User: The target is the sulfurtransferase TusD homolog from Pseudomonas aeruginosa.

Target sequence: MKFAIALFDPPHSPAARRALRFSEAALAGGHEIVRLFFYQDGVHSASANVVSGQDEFDLPAAWRELVERNGLDAVVCIAAALRRGVLNAEEAERYGRPGANLGAPWELSGLGQLHEAAQSADRLVCFGGDR

Starting nanobody: QVQLQESGGGLVQAGGSLRLSCAASGRTSSLFFMGWYRQAPGKEREFVATIDDEGSSFYADSVKGRFTISRDNAKNTVYLQMNSLKPEDTAVYYCAAPASLSAFLGFIRGRGPDYWGQGTQVTVSS

Predicted structure:
């Protein structure tokens, strides 16, 4: 089965942890993740600047490992990211900011990437975003 | 509930430009997305563009590069700037909005938005 996975809640949230566990289980069960899409507060899960406590599960590191190990197509919504101070090197330079906190394997792109993933996947599974 | 009112339609020559406005009133604090659809004579209503409350936007392929959606949250108003207009852009343009983020996700799976305006006619002559 082909999944698109969307995460809307910040790192260390229950929804973010459920999203990671679902993604791990789907891959272990032989399913495909066609795209991972971080939106709204979910963009922070891709930031290199998120600090996890000593005894806390390091969710951002776990996401990065999952994406790299499986070659996942991992997209962070650019408008949501910029508004929240999550920038790659190109955007940090464009807006004159002190430094980037987003890099490989994460790609900044638009909401159209979520729409495309939903069209190509068998299921779109969303975590968080209830406000 | 939410009321949506379009304005700015009209007759324009091919290659020209037109700007549509949609003002939202009522319980607007729950509108995460606002967007535009259009319906040409004898055709089904089709998606044109949408924008969230933070400026993330998405366009149909047929208008990408020519149309720009923008939003003024203070006025609860969304705009559609239409440039390089073609006769095939002739349609009634509807402002529309899903009631929630989950309703928007239903939209990407093919469901329509919950709230609709009355529509404004855009006619592009050759």
């Amino acid at each position: 089965m082909k999944f698109a996975i969307a995460l809307f809640d910040p790192p260390h949230s229950p929804a973010a942890r459920r999203a990671l566990r679902f993604s791990e289980a789907a891959l272990a069960g032989g399913h495909e993740i066609v795209r991972l899409f971080f939106y709204q507060d979910g963009v922070h899960s891709a930031s290199a600047n998120v600090v996890s406590g000593q005894d806390e599960f390091d969710l951002p590191a776990a996401w990065r490992e999952l994406v790299e190990r499986n070659g996942l197509d991992a997209v962070v919504c650019i408008a949501a990211a910029l508004r929240r101070g999550v920038l790659n090197a190109e955007e940090a330079e464009r807006y004159g900011r002190p430094g980037a906190n987003l890099g490989a394997p994460w790609e900044l792109s638009g909401l159209g990437q979520l729409h495309e993933a939903a069209q190509s996947a068998d299921r779109l599974v969303c975590f968080g975003g209830d406000r | 509930q939410v009321q949506l009112q379009e304005s700015g339609g009209g007759l324009v020559q091919a290659g020209g430009s037109l700007r549509l406005s949609c003002a939202a009133s009522g319980r607007t604090s729950s509108l995460f997305f606002m967007g535009w659809y259009r319906q040409a004579p004898g055709k089904e209503r089709e998606f044109v563009a949408t924008i969230d409350d933070e400026g993330s936007s998405f366009y149909a392929d047929s208008v990408k590069g020519r149309f720009t959606i923008s939003r003024d949250n203070a006025k609860n108003t969304v705009y559609l700037q239409m440039n390089s207009l073609k006769p095939e852009d002739t349609a009634v343009y509807y402002c529309a909005a899903p009631a929630s983020l989950s309703a928007f996700l239903g939209f990407i799976r093919g469901r329509g938005p919950d709230y609709w305006g009355q529509g404004t006619q855009v006619t592009v002559s050759s």

Expert: All structures and effects of substitutions here are inferred from a model's predictions of the interface, not measured.

User: The first step is F32Q/E54D, numbering sequentially along each chain. What happens?

Expert: The pair is predicted to bind slightly more weakly, so the starting nanobody remains the template, the design on which the next step builds. In CDR1, F32 lies against target R131, whereas Q32 hydrogen-bonds to target Q40. In CDR2, the shorter D54 keeps the salt bridges of E54 to target R83 and R84 and also touches A80. Binder F33 loses target L111, while binder S56 gains it. The small cost cannot be assigned to either substitution.

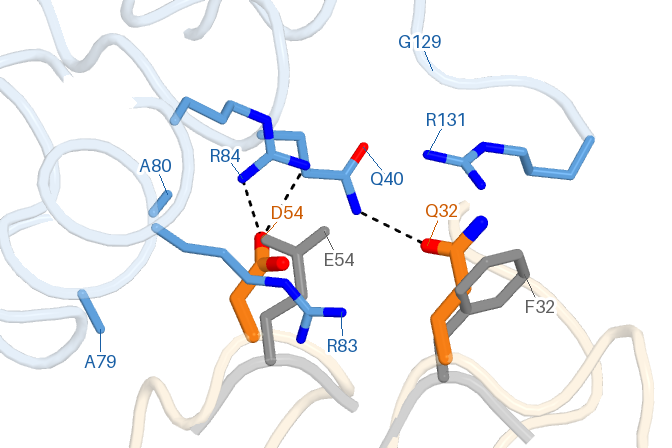
F32Q/E54D near target Q40, R83, R84 and R131, with old side chains gray, new ones orange and target residues blue. Each close-up shows one of several predicted models, with close polar atoms joined by dashes; the text follows the consensus of the predictions, so the two can differ.

User: What about D52W/R109F?

Expert: This design is far less likely to bind, by the model. In the template, D52 in CDR2 hydrogen-bonds to target Y39, and R109 in CDR3 rests on target L124. The variant has no reliable placement, so its contacts cannot be read. A bulky tryptophan may suit the polar contact at Y39 poorly, but either substitution could be responsible.

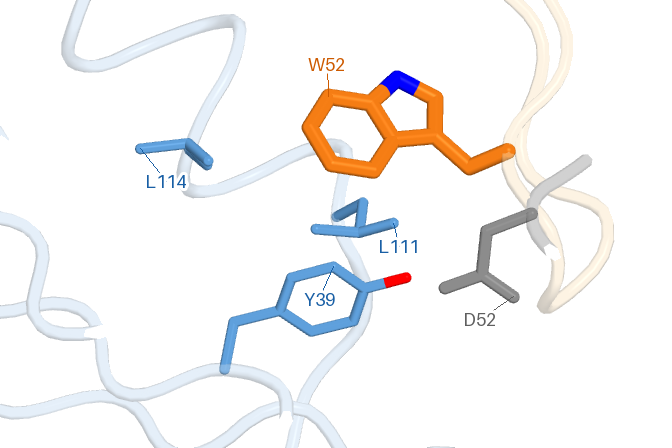
D52W with target Y39, L111 and L114.

User: And F58Y/R109S?

Expert: It is a poorer predicted binder and is dropped. In CDR2, Y58 keeps the phenylalanine's contacts with target G112 and H115, adding L111 and a hydrogen bond to H115. The short S109 gives up target L124 and only grazes A118. Binder E54 also loses its salt bridge to target R83, and binder L105 leaves target F8. These losses may outweigh what the tyrosine adds.

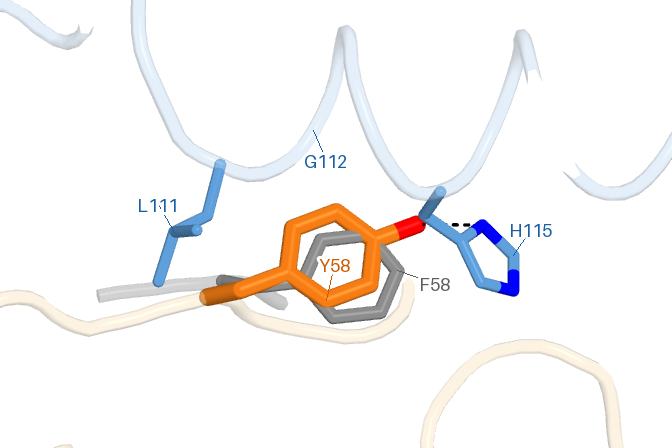
F58Y beside target L111, G112 and H115.

User: What does E54Q/R109L do?

Expert: It is predicted to impair binding severely, and the model finds no convincing arrangement of the complex. Glutamine is about the size of E54 but lacks the charge that pairs with target R83 and R84, which is a plausible cause. Replacing R109, which sits against target L124, could contribute too.

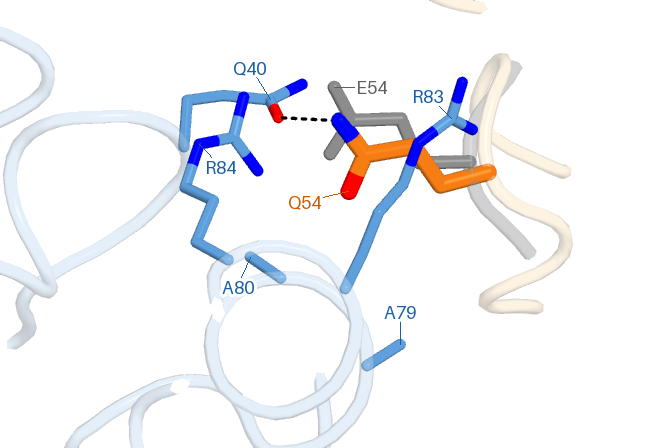
E54Q near target Q40, R83 and R84.

User: How does I108L fare?

Expert: It is predicted to bind more tightly and becomes the template. Both isomers at this CDR3 position nestle against target L114, H115 and L124, and the backbone hydrogen bond of I108 to target Q119 is not seen in this comparison. Leucine branches farther from the backbone and may fit the patch more comfortably, but no new contact explains the gain.

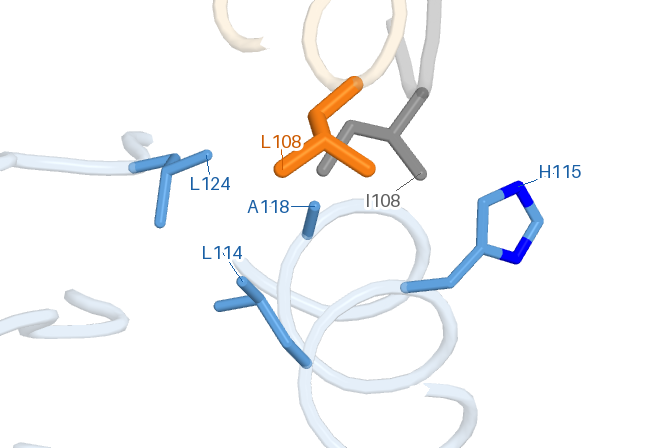
I108L among target L114, H115, A118 and L124.

User: Next is S56D.

Expert: The substitution is predicted to be harmless but no help, so the template keeps S56. This CDR2 serine touches target L111. Aspartate also reaches target C77, A79 and G110 and hydrogen-bonds to the L111 backbone, while binder F58 loses its contact with L111. The cost of partly burying a charge may cancel the added contacts.

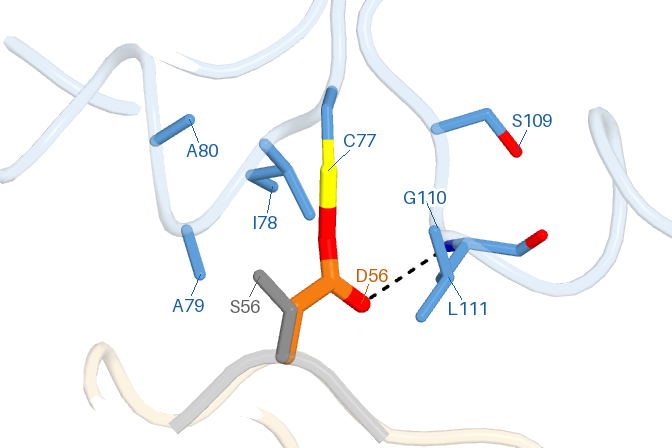
S56D with target C77, A79, G110 and L111.

User: What about S56H/L108I?

Expert: The result is a much poorer predicted binder, with no dependable position on the target. In the template, S56 touches target L111, and L108 meets target L114, H115 and L124. Isoleucine at 108 is compatible with a defined complex in the starting design, so suspicion falls mainly on H56, whose rigid, polar ring may fit badly beside L111. Neither substitution is kept.

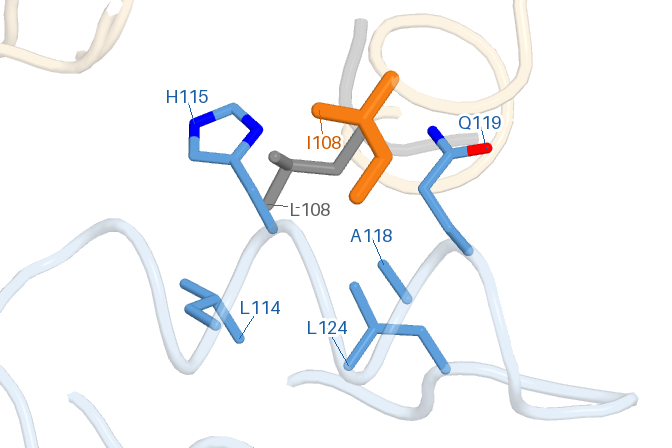
L108I near target L114, H115, Q119 and L124.

User: What happens with F32K?

Expert: F32K is predicted to improve binding and joins I108L in the template. By this stage F32 has no consistent partner on the target. Lysine only brushes target Q40, and binder F33 loses target L111, so the contacts do not explain the gain. A flexible, charged side chain may simply suit this spot better than an unengaged aromatic ring.

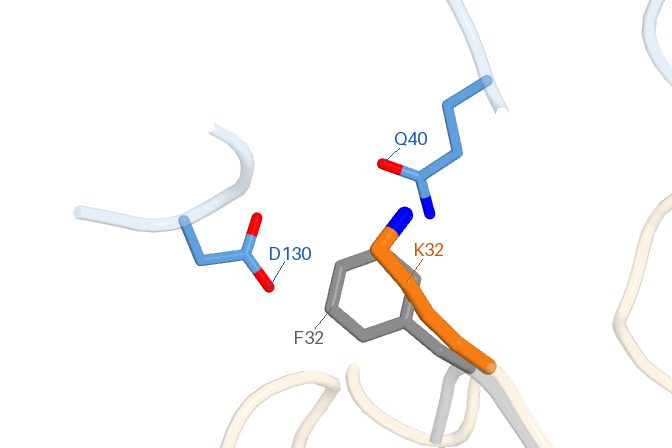
F32K with target Q40 and D130.

User: And K32T/L105W?

Expert: Together they are predicted to be harmful, and the template stands. T32 skims target Q40 much as lysine does, and W105 in CDR3 meets the same target residues as leucine, F8 and C126. Binder F33 and R109 regain target L111 and L124, respectively, but binder L101 loses target F8. The larger ring may crowd L101, though the loss of lysine could also matter.

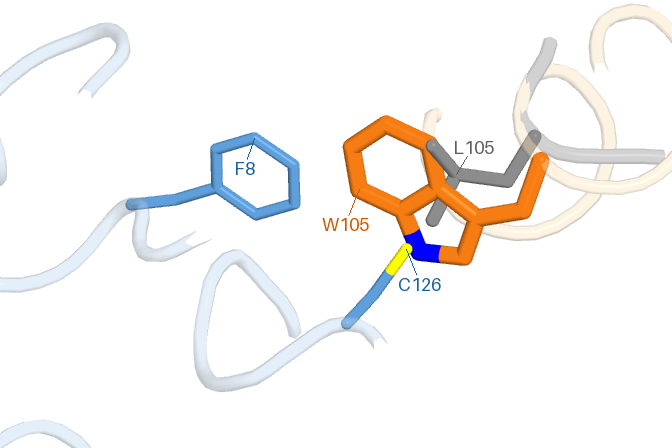
L105W beside target F8 and C126.

User: What does S56D do now that K32 is present?

Expert: Predicted binding is again about unchanged, and serine stays. As before, aspartate extends the contact from target L111 to C77, A79 and G110 and bonds to the L111 backbone. Binder K32 settles against target Y39 and Q40, but binder L108 and R109 lose hydrogen bonds to target Q119 and L124, respectively. Gains on one side may be offset on the other.

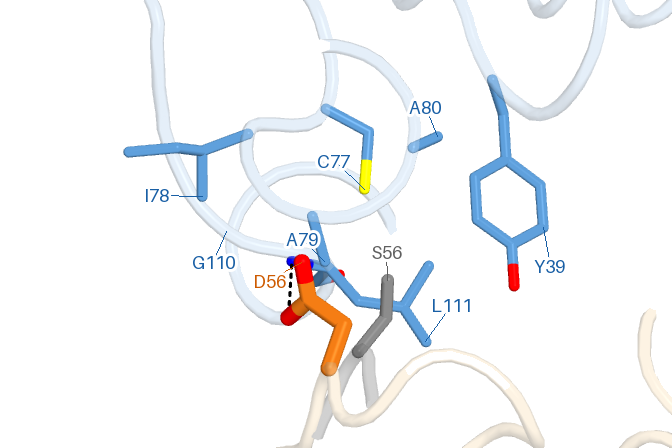
S56D near target Y39, C77, A79, G110 and L111.

User: How about F104L/L105H?

Expert: This pair is more likely to bind, by the model, and is carried forward. The nanobody shifts on the target, and these CDR3 neighbors change roles. F104 only just reaches target L111, whereas L104 lies against L124 and C126. Position 105 leaves target F8 and C126, and the histidine sits against A118, R123 and L124, hydrogen-bonding to the backbones of A118 and L124.

Binder F33 now meets target F8, and binder K32 bonds to target Q40, although some contacts go, including those of binder L108 and R109 with target L124. Leucine plausibly covers the nonpolar surface while histidine satisfies exposed backbone groups, but the credit belongs to the pair.

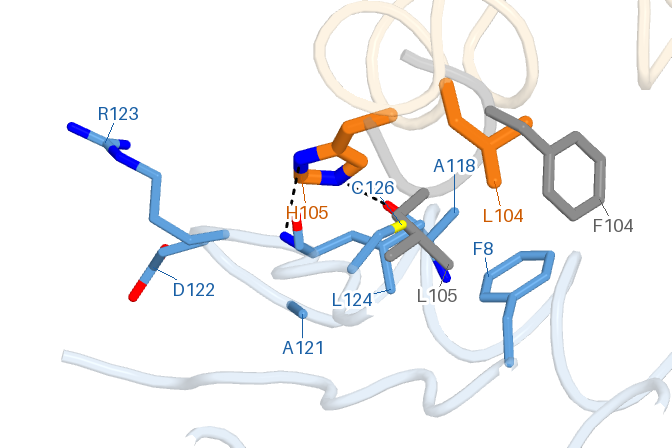
F104L/L105H, with the old binder overlaid on the new pose, near target F8, A118, R123, L124 and C126.

User: What does R111K in the binder do?

Expert: It makes no appreciable difference to predicted binding and is not adopted. Neither arginine nor lysine at this CDR3 position has a lasting contact with the target, and the positive charge is preserved. Binder E54 loses some packing against target R83, at no evident cost.

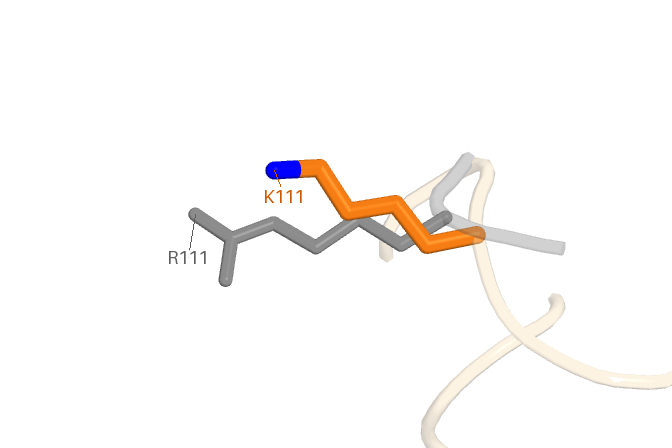
Binder R111K, with no target residue close enough to draw.

User: And binder D114A?

Expert: The design is about as likely to bind as the template, by the model, so D114 stays. This CDR3 position does not engage the target as either aspartate or alanine, which probably explains why removing its charge matters little. Binder L101 slips away from target C126 without a clear penalty.

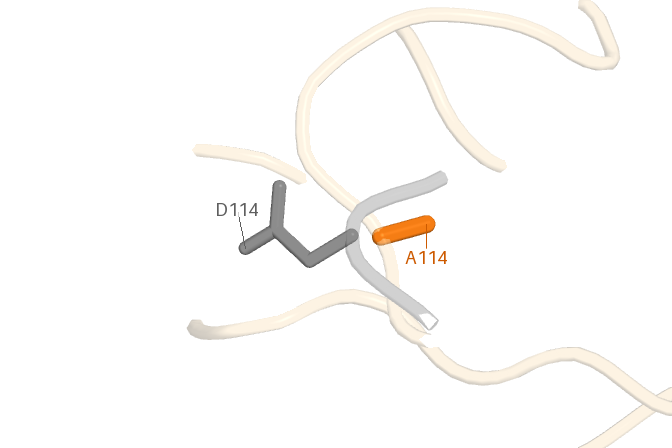
Binder D114A, with no target residue near enough to show.

User: The next step is K32T/D52F.

Expert: That is predicted to bind far more weakly, and the model cannot place it with confidence. In the template, K32 touches target F8 and G129 and hydrogen-bonds to Q40, while D52 lies against target Y39 and bonds to it. A phenylalanine side chain cannot make that bond. The result echoes the step containing D52W, though neither isolates position 52.

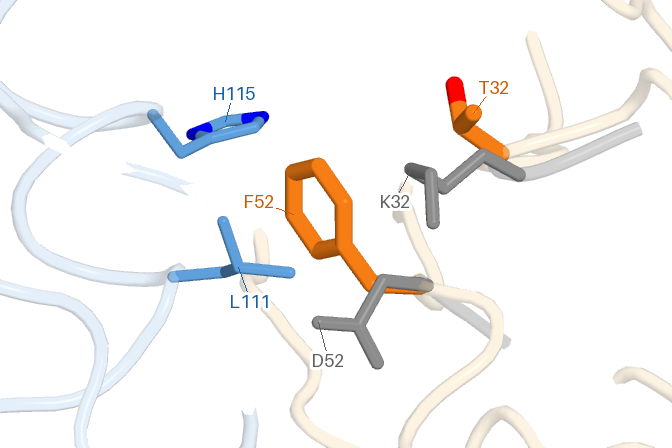
K32T/D52F, with the old binder overlaid on the new pose, near target L111 and H115.

User: What about S56I/L108Y?

Expert: The pair is predicted to be slightly helpful and enters the template. S56 makes only glancing contact with target Y39, A79 and L111, whereas isoleucine presses against these and A80. Y108 keeps the leucine's contacts with target L114, H115 and A118 and its backbone hydrogen bond to Q119, but loses the one to H115. Binder D52 gains a bond to target Q40, and binder L101 leaves target G129. Better filling of the nonpolar patch around position 56 is a reasonable explanation, though the tyrosine's share is unknown.

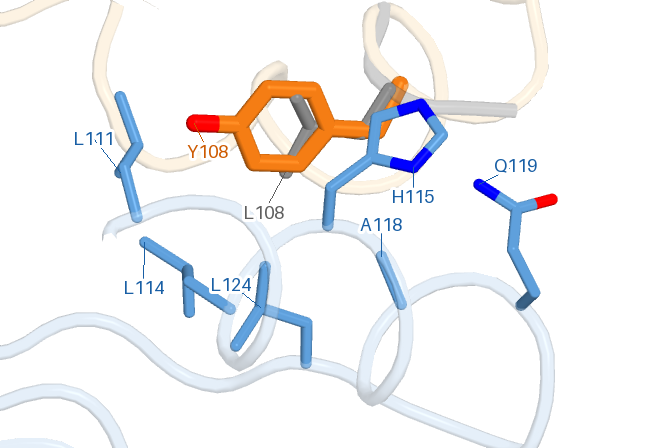
L108Y among target L114, H115, A118 and Q119.

User: How does K32Y/E54K fare?

Expert: It is predicted to be very harmful, leaving no trustworthy complex to inspect. E54K puts a positive charge where glutamate pairs with target R83 and R84, so repulsion is a likely factor. K32Y also replaces the lysine that bonds to target Q40, and the effects cannot be separated. The template is unchanged.

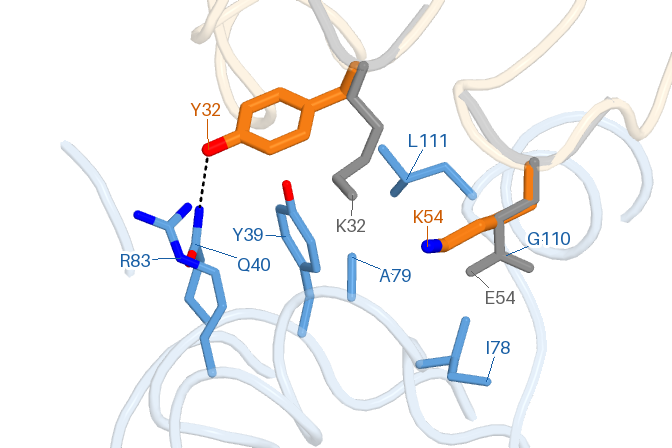
K32Y/E54K, with the old binder overlaid on the new pose, near target Y39, Q40 and R83.

User: And D52S/E54W?

Expert: By the model, this variant is much less likely to bind, and it is set aside. Its placement is too uncertain to interpret. In the template, D52 hydrogen-bonds to target Y39 and Q40, and E54 forms salt bridges with target R83 and R84. Removing both carboxylates probably dismantles that polar network.

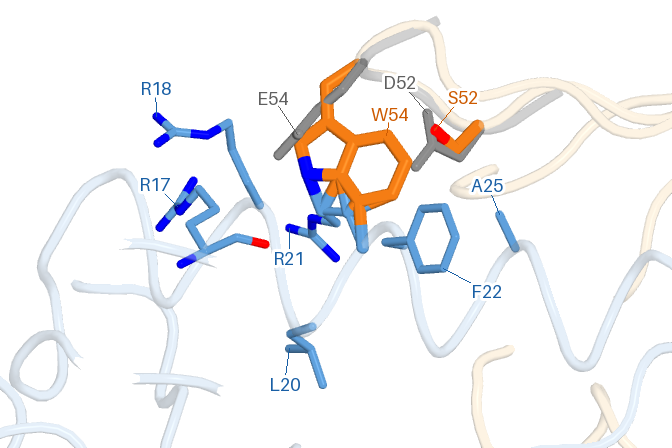
D52S/E54W, with the old binder overlaid on the new pose, near target R17, R18, R21 and F22.

User: Which design is best overall?

Expert: It is the template carrying F32K/S56I/F104L/L105H/I108Y, a far better predicted binder than the start, with a confidently modelled interface.

Final sequence: QVQLQESGGGLVQAGGSLRLSCAASGRTSSLKFMGWYRQAPGKEREFVATIDDEGISFYADSVKGRFTISRDNAKNTVYLQMNSLKPEDTAVYYCAAPASLSALHGFYRGRGPDYWGQGTQVTVSS

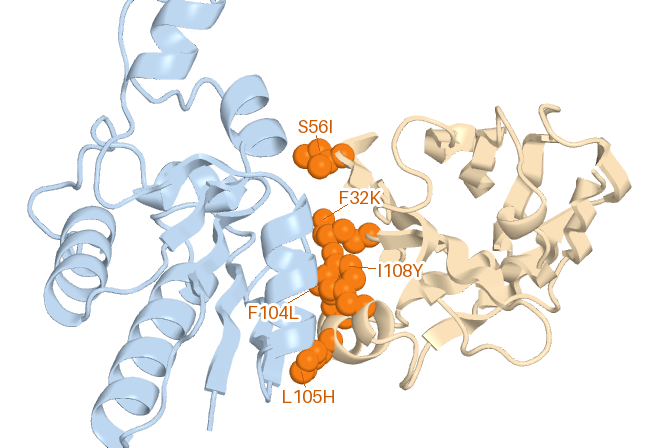
The whole final complex, with the target pale blue, the binder pale orange and side chains that differ from the start as orange spheres.

User: What does this target want from a binder?

Expert: The predictions favor an acidic CDR2, with D52 bonding to target Y39 and Q40, D53 to target Q40, and E54 pairing with target R83 and R84. Beside these they favor nonpolar side chains: I56 against target Y39, A79, A80 and L111, and F58 against target L111, G112 and H115. In CDR1, lysine is preferred to phenylalanine at 32, near target Q40, while F33 covers target F8 and Y39.

In CDR3, the favored arrangement has leucines at 101 and 104 over the patch formed by target F8, L124 and C126, with H105 and R109 hydrogen-bonding to the target backbone between A118 and L124. Leucine or tyrosine at 108 suits the target helix at L114 and H115.

The predictions argue against removing the negative charge at binder 52 or 54, placing histidine at 56, or replacing R109, although each warning comes from paired substitutions. They show no benefit from aspartate at 56, despite its extra contacts, or from the substitutions at binder 111 and 114, which lie off the interface.